Side-chain replacements in a minibinder for MepB

The target is the MepB protein of Staphylococcus.

Target sequence: MYKSITLMRTLFNSLNISALDHLTYETYNAEYESYCFQINHCRYRHRLAKKTPTKSGYFVVFWTKDHDNNNRPFTYQEAKDILIITVLDHTHKGLFIIPKSKLLAQRLLYSENNKGKMAMRVYPPWEVNLNPSAQKAQKWQTQYFIDLTHTTDFHLLKKLMTVED

Starting binder sequence: MTEEEKWELFHDLWNEMEDLVDAQAALKASSSASSPAGLALSASNASRFDSAYAQFKEVYAQLNALPDQLEVGEDLQREFRRLMQ

Here is the predicted structure of the unmutated complex.
Amino acid sequence: MYKSITLMRTLFNSLNISALDHLTYETYNAEYESYCFQINHCRYRHRLAKKTPTKSGYFVVFWTKDHDNNNRPFTYQEAKDILIITVLDHTHKGLFIIPKSKLLAQRLLYSENNKGKMAMRVYPPWEVNLNPSAQKAQKWQTQYFIDLTHTTDFHLLKKLMTVED
Amino acid sequence: MTEEEKWELFHDLWNEMEDLVDAQAALKASSSASSPAGLALSASNASRFDSAYAQFKEVYAQLNALPDQLEVGEDLQREFRRLMQ
Repeated sequence: MYKSITLMRTLFNSLNISALDHLTYETYNAEYESYCFQINHCRYRHRLAKKTPTKSGYFVVFWTKDHDNNNRPFTYQEAKDILIITVLDHTHKGLFIIPKSKLLAQRLLYSENNKGKMAMRVYPPWEVNLNPSAQKAQKWQTQYFIDLTHTTDFHLLKKLMTVED
Repeated sequence: MTEEEKWELFHDLWNEMEDLVDAQAALKASSSASSPAGLALSASNASRFDSAYAQFKEVYAQLNALPDQLEVGEDLQREFRRLMQ
């Protein structure tokens, strides 16, 4: 079982969410614990980011295939409502919970104005001594981040997940 | 390199090229662009960009990716050259 599934179910049990509806494991990007699920009418895609030992931040991929079996970015239309990126290491854990409108604004999804990307680096607040471009990325990403290392701010979690009381 | 390591390198090089375009644009807009330090930084940015772009093309050739992913690298190179003028 994916480490992130255990974490996700624990968090949702604390929110009185008993099940992840339509849980579907994706065949692509499985090394990054790829799956989709739904809560109420909101659709989620999940990835586990990997720590990169020689660079700051965590690396994650999110691509699919075209008809010719070439890797391609997701389009805006086929993106789920929210991308969840789990970061886990031996000292820290947290979630980036990013709506697809922000993914589009950051040129991560294919559209008429964007080529899209198939990967990204994420920088939790505990990543320090970043170069200016990584600091810029961290600044916007932190607006969508919840730190789970010690205690959980469930009010923030509900807000980011777009779940109501 | 594994397939995963090639993808990691490809996207790191892409992000590095974007970072260098941003850094060069910020430098060009700064009041210190023509200073000795500004000129040294510009030369350093150009050297790093050329190295990253060369590696980007090499790793792209080893990956199963769409041709327009290479085009993004070419667009970044064109933008960087424009910022050097």

Every structure and every effect on binding here is a computed prediction, not a measurement.

Q: Is replacing binder valine 72 with alanine worthwhile for binding?

A: Yes, predicted binding improves, and this variant becomes the parent sequence. Both side chains rest against target Lys115 from the binder's third helix, so that contact does not explain the gain. Elsewhere, binder His11 adds a hydrogen bond to the target's Met118 backbone, and binder Asp19 a salt bridge to target Lys136.

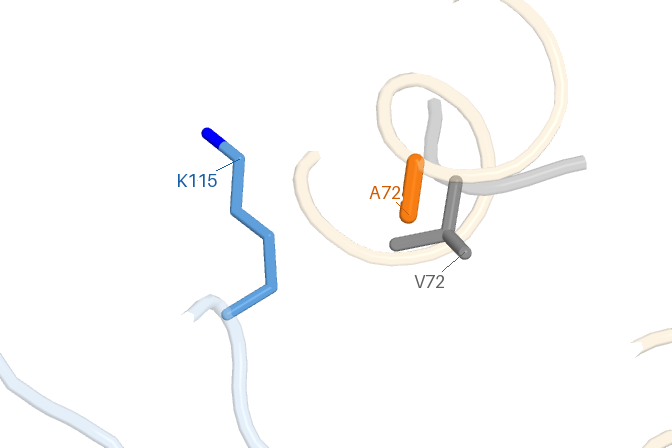
Valine 72 to alanine beside target Lys115, with the old side chain gray, the new one orange and target residues blue. The close-ups each come from a single predicted structure, whose polar contacts are dashed; some don't hold up in repeat predictions, and the text doesn't count them.

Q: Would swapping the parent sequence for the aspartate 12 to histidine variant improve binding?

A: No, a large setback is predicted. In the binder's first helix, Asp12 forms salt bridges with target Lys55 and Arg121. Histidine lacks the negative charge they require, and no reliable bound structure emerges.

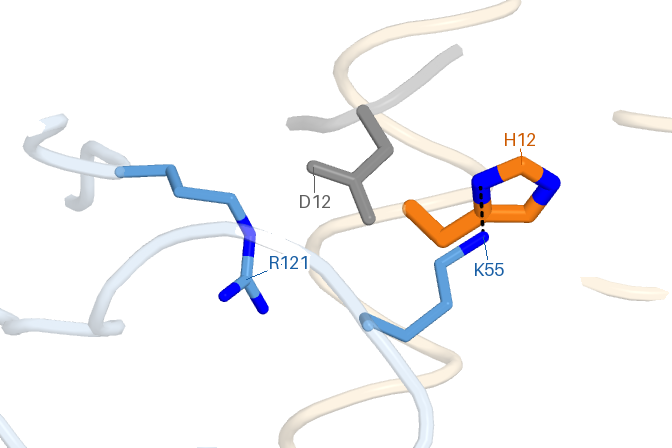
Aspartate 12 to histidine, with target Lys55 and Arg121.

Q: Which way does binding move with aspartate 12 to tyrosine?

A: Sharply downward, in the prediction. The binder cannot be placed with confidence, probably because a bulky, neutral ring is a poor partner for the same two positive charges.

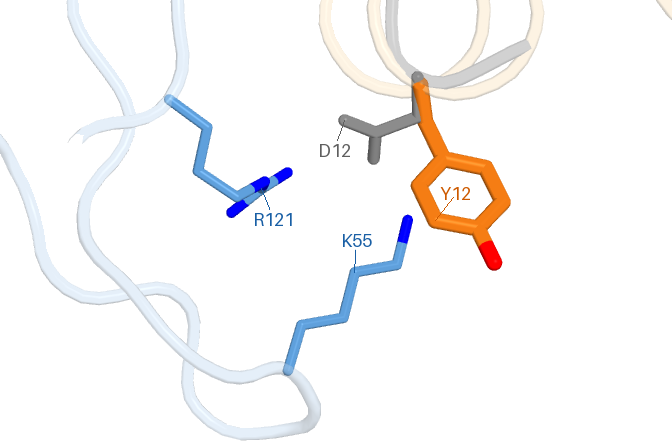
Aspartate 12 to tyrosine, overlaid on the parent's pose, with target Lys55 and Arg121.

Q: Is binding tighter or looser with glutamate 4 to tryptophan, histidine 11 to methionine, aspartate 12 to tryptophan and aspartate 22 to tyrosine?

A: It is predicted to be much looser. These first-helix replacements remove acids that pair with target Lys50, Lys55, Arg121 and Lys136. The complex becomes uncertain, and no single replacement can be blamed.

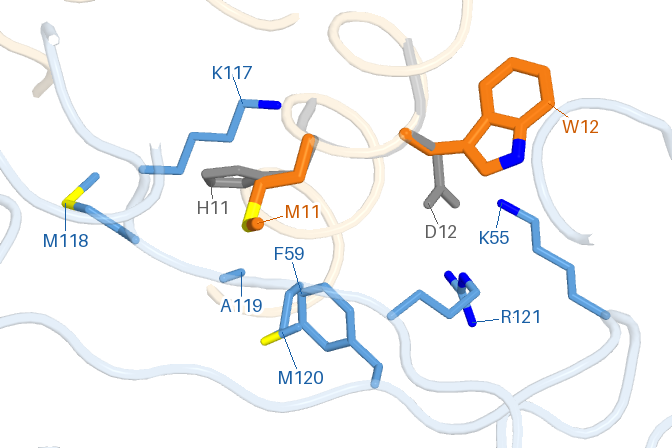
Histidine 11 to methionine and aspartate 12 to tryptophan, overlaid on the parent's pose, near target Lys55, Met118 and Arg121.

Q: What would you anticipate from histidine 11 to tryptophan, aspartate 12 to asparagine, tryptophan 14 to tyrosine and aspartate 19 to histidine?

A: A steep decline in predicted binding, with no dependable placement. In the parent sequence, His11 and Trp14 lie along target residues 117 to 119, while both aspartates form salt bridges. Lost charge may contribute, but this trial cannot separate the causes.

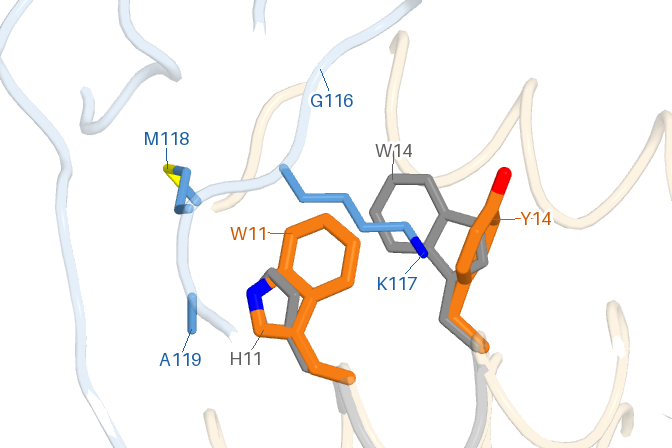
Histidine 11 to tryptophan and tryptophan 14 to tyrosine, overlaid on the parent's pose, near target Lys117, Met118 and Ala119.

Q: Would a variant with tryptophan 7 to lysine, aspartate 12 to glutamate, aspartate 19 to alanine and asparagine 64 to threonine beat the parent sequence?

A: Probably not; it is predicted to fall far short, and its position is unresolved. Binder position 12 keeps its charge, but lysine may suit target Met118 less than tryptophan does, and alanine cannot reproduce aspartate's bonds to target Ser133 and Lys136.

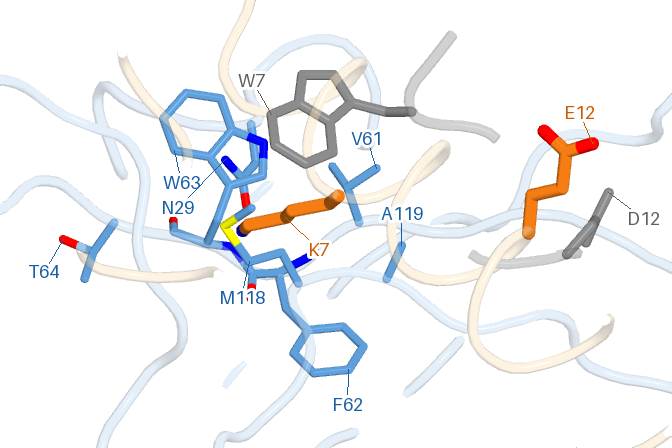
Aspartate 12 to glutamate and tryptophan 7 to lysine, overlaid on the parent's pose, with target Trp63, Met118 and Ala119.

Q: If alanine 65 to isoleucine were adopted, would it be worth keeping?

A: Yes, modelled binding improves greatly, and the replacement joins the parent sequence. Alanine in this binder loop makes no lasting contact, whereas isoleucine reaches target Met118, plausibly burying more nonpolar surface. Binder Trp7 and His11 also settle against target Phe59.

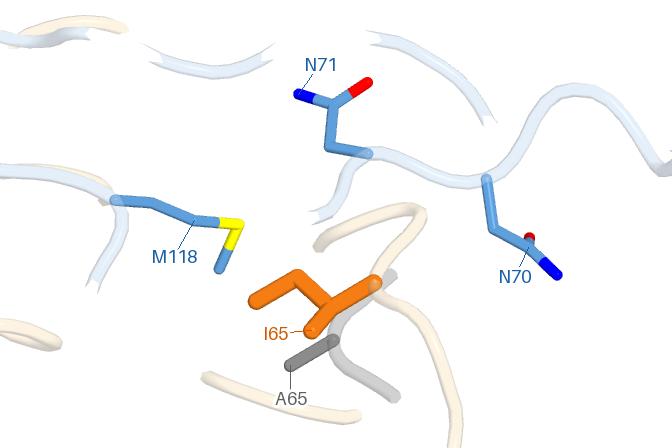
Alanine 65 to isoleucine, with target Asn70, Asn71 and Met118.

Q: Would tryptophan 7 to tyrosine, histidine 11 to valine, proline 67 to tyrosine and aspartate 68 to isoleucine improve on the parent sequence?

A: No, the predicted move is sideways, so the parent stays. Binder Tyr7 gains a hydrogen bond to target Asn71, and Ile68, in the third helix, meets target Tyr110. Positions 7 and 11 lose touch with target Trp63 and Met120, so gains and losses may cancel.

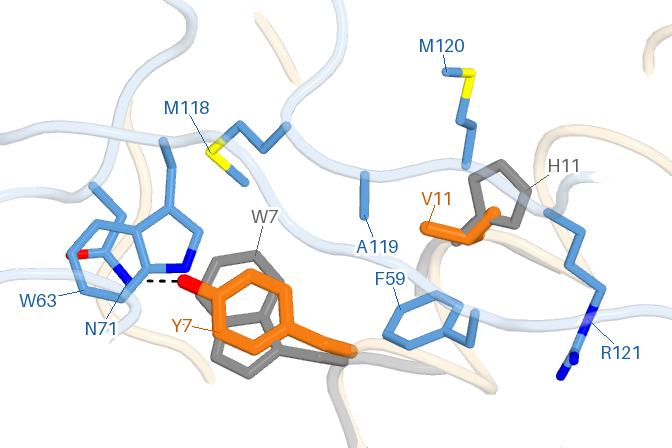
Tryptophan 7 to tyrosine and histidine 11 to valine, near target Phe59, Trp63, Asn71 and Met118.

Q: In which direction does asparagine 64 to tyrosine take binding?

A: Downward, by the computation. Either residue in this binder loop makes a backbone-to-backbone hydrogen bond with target Asn71, so the contacts leave the decline unexplained.

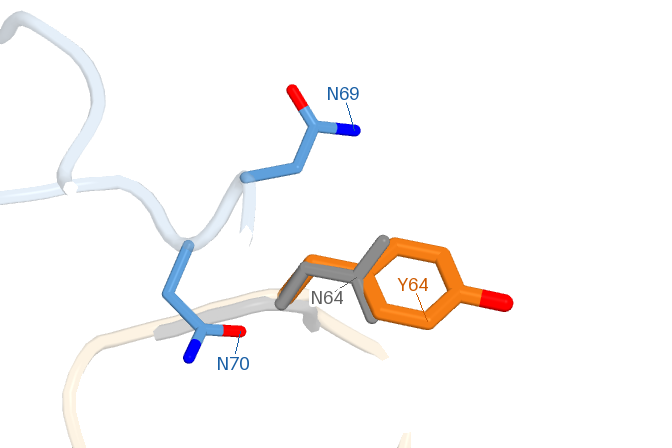
Asparagine 64 to tyrosine, with target Asn69 and Asn70.

Q: Does tryptophan 7 to methionine give a tighter or a looser binder?

A: Tighter, as modelled, and it is carried forward. Methionine in the first helix still touches target Trp63 and Met118 but gives up Phe59 and Asn71. Its flexible chain may let neighbors fit better: binder His11 regains a hydrogen bond to the target's Met118 backbone.

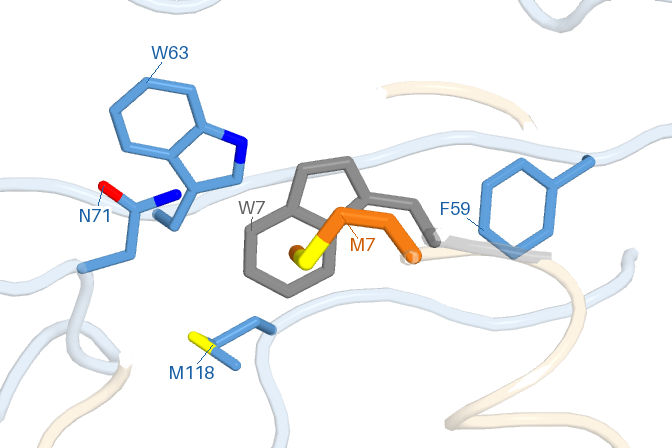
Tryptophan 7 to methionine, with target Phe59, Trp63, Asn71 and Met118.

Q: What outcome would you expect from glutamine 69 to phenylalanine?

A: A large drop in computed binding. From the binder's third helix, both residues lie against target Pro73 and Met118, but only glutamine hydrogen-bonds to the target backbone at Lys115 and Gly116. Losing those bonds is the likely cost.

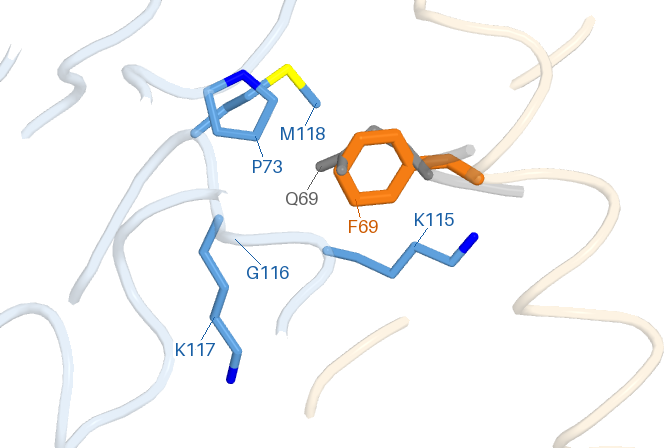
Glutamine 69 to phenylalanine, near target Pro73, Lys115, Gly116 and Met118.

Q: Would the glutamine 69 to aspartate variant outdo the parent sequence?

A: Probably not; predicted binding is far weaker, with no trustworthy complex. Aspartate is shorter and cannot donate hydrogen bonds as an amide does, suggesting that polarity alone is not enough here.

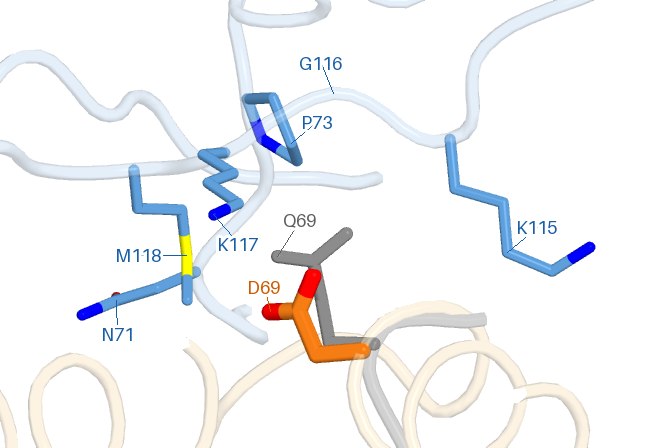
Glutamine 69 to aspartate, overlaid on the parent's pose, near target Pro73, Lys115 and Gly116.

Q: Are glutamate 8 to aspartate, phenylalanine 10 to tyrosine, histidine 11 to glutamate and aspartate 12 to proline worth adopting together?

A: No, predicted binding falls steeply, and the binder finds no clear seat. Its Glu8 normally reaches target Thr52, Phe59 and Arg121, which a shorter acid may miss. Proline removes the salt bridges at position 12 and may kink the first helix, though no effect is isolated.

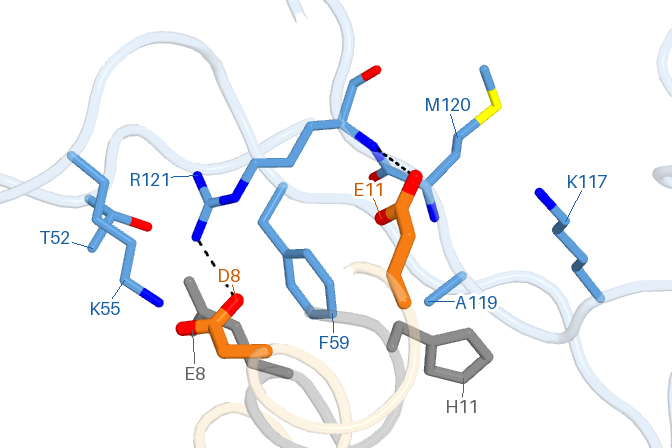
Glutamate 8 to aspartate and histidine 11 to glutamate, near target Thr52, Phe59 and Arg121.

Q: Would switching to a variant with tryptophan 14 to glutamine, aspartate 22 to glutamate, tyrosine 53 to phenylalanine and leucine 66 to asparagine improve binding?

A: Yes, an improvement is predicted, and all four enter the parent sequence. In the binder loop, Asn66 keeps leucine's contacts with target Asn71 and Arg72 and adds a hydrogen bond to target Asp66. In the first helix, the longer Glu22 pairs with target Lys136, while Gln14 only grazes target Lys117, where tryptophan rested. Position 53, in the second helix, stays out of steady contact. The new polar bonds may help, but the credit belongs to the set.

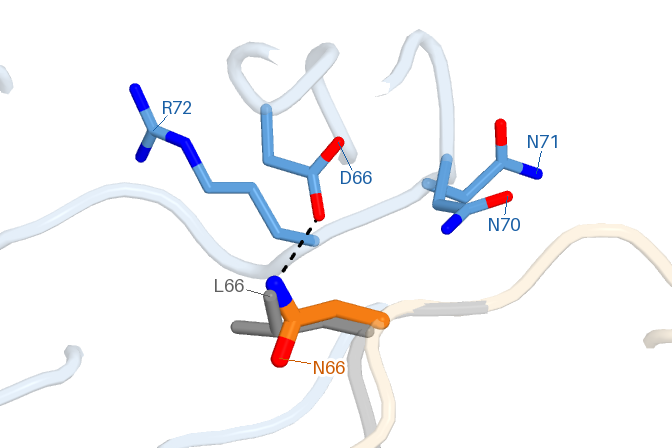
Leucine 66 to asparagine, with target Asp66, Asn70, Asn71 and Arg72.

Q: Where does binding go with glutamate 8 to glutamine?

A: Nowhere; the prediction stays about level, and the binder retains Glu8. Glutamine preserves contact with target Thr52 and Phe59 and trades the salt bridge to target Arg121 for a hydrogen bond, which apparently suffices.

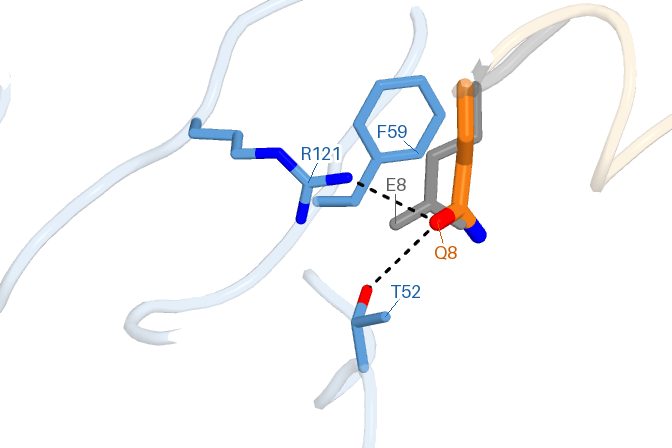
Glutamate 8 to glutamine, with target Thr52, Phe59 and Arg121.

Q: Is the phenylalanine 10 to tryptophan variant tighter or looser than the parent sequence?

A: Far looser, by prediction. Phe10 in the binder's first helix leans on target Met118. The larger ring may not fit there, although no credible bound structure is available to confirm this.

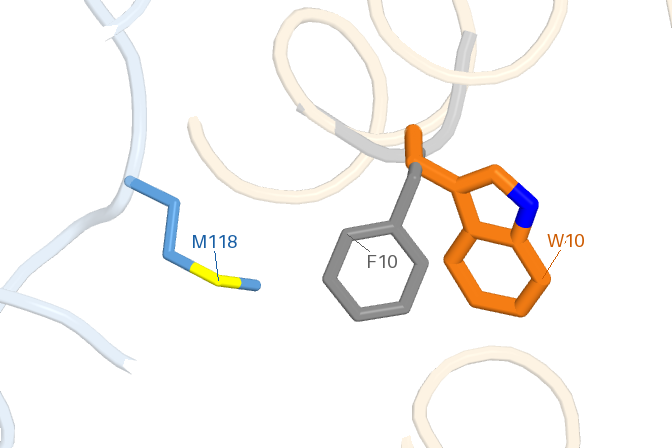
Phenylalanine 10 to tryptophan, with target Met118.

Q: If you tried glutamate 22 to lysine, what would you anticipate?

A: Essentially no change in predicted binding, so the parent sequence stands. A salt bridge with target Lys136 gives way to two neighboring positive charges, which suggests that this pairing contributes little.

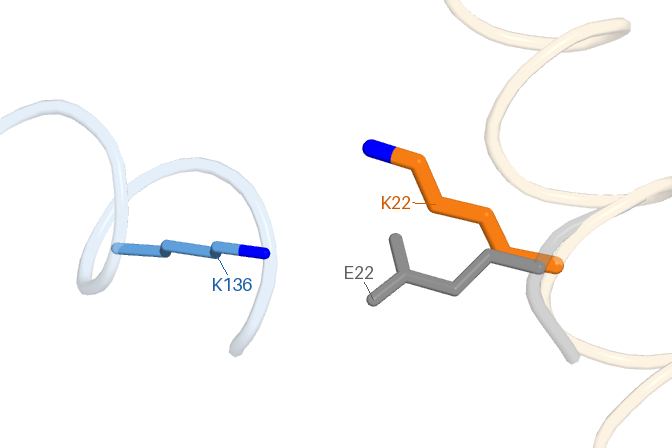
Glutamate 22 to lysine, with target Lys136.

The best design overall carries Met7, Gln14, Glu22, Phe53, Ile65, Asn66 and Ala72. Its interface is modelled confidently, and it is predicted to bind far better than the start.

Final sequence: MTEEEKMELFHDLQNEMEDLVEAQAALKASSSASSPAGLALSASNASRFDSAFAQFKEVYAQLNINPDQLEAGEDLQREFRRLMQ

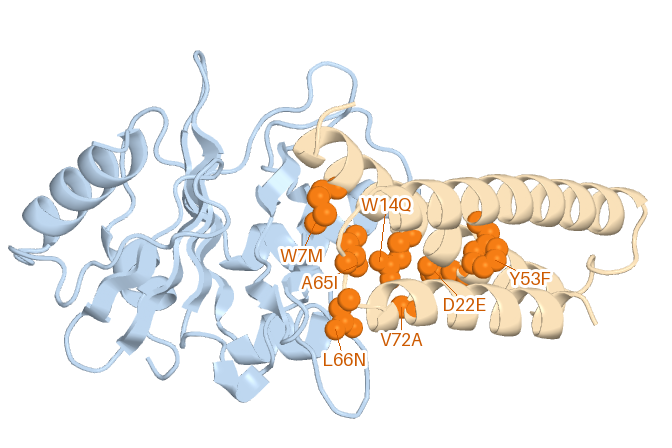
The final complex, with the target pale blue, the binder pale orange and side chains that differ from the start as orange spheres.

The predictions favor a binder that surrounds target Met118 with nonpolar side chains of suitable size: methionine at 7, phenylalanine at 10 and especially isoleucine at 65. They also favor two polar anchors on the binder, Asp12 against target Lys55 and Arg121, and Gln69 against the target's Lys115 backbone. Alanine is preferred to valine at binder position 72, while binder Asn66 is supported only as part of a group.

Binder position 8 accepts glutamate or glutamine, and position 22 tolerates either charge. The predictions argue against histidine or tyrosine at 12, phenylalanine or aspartate at 69, tryptophan at 10 and, less strongly, tyrosine at 64.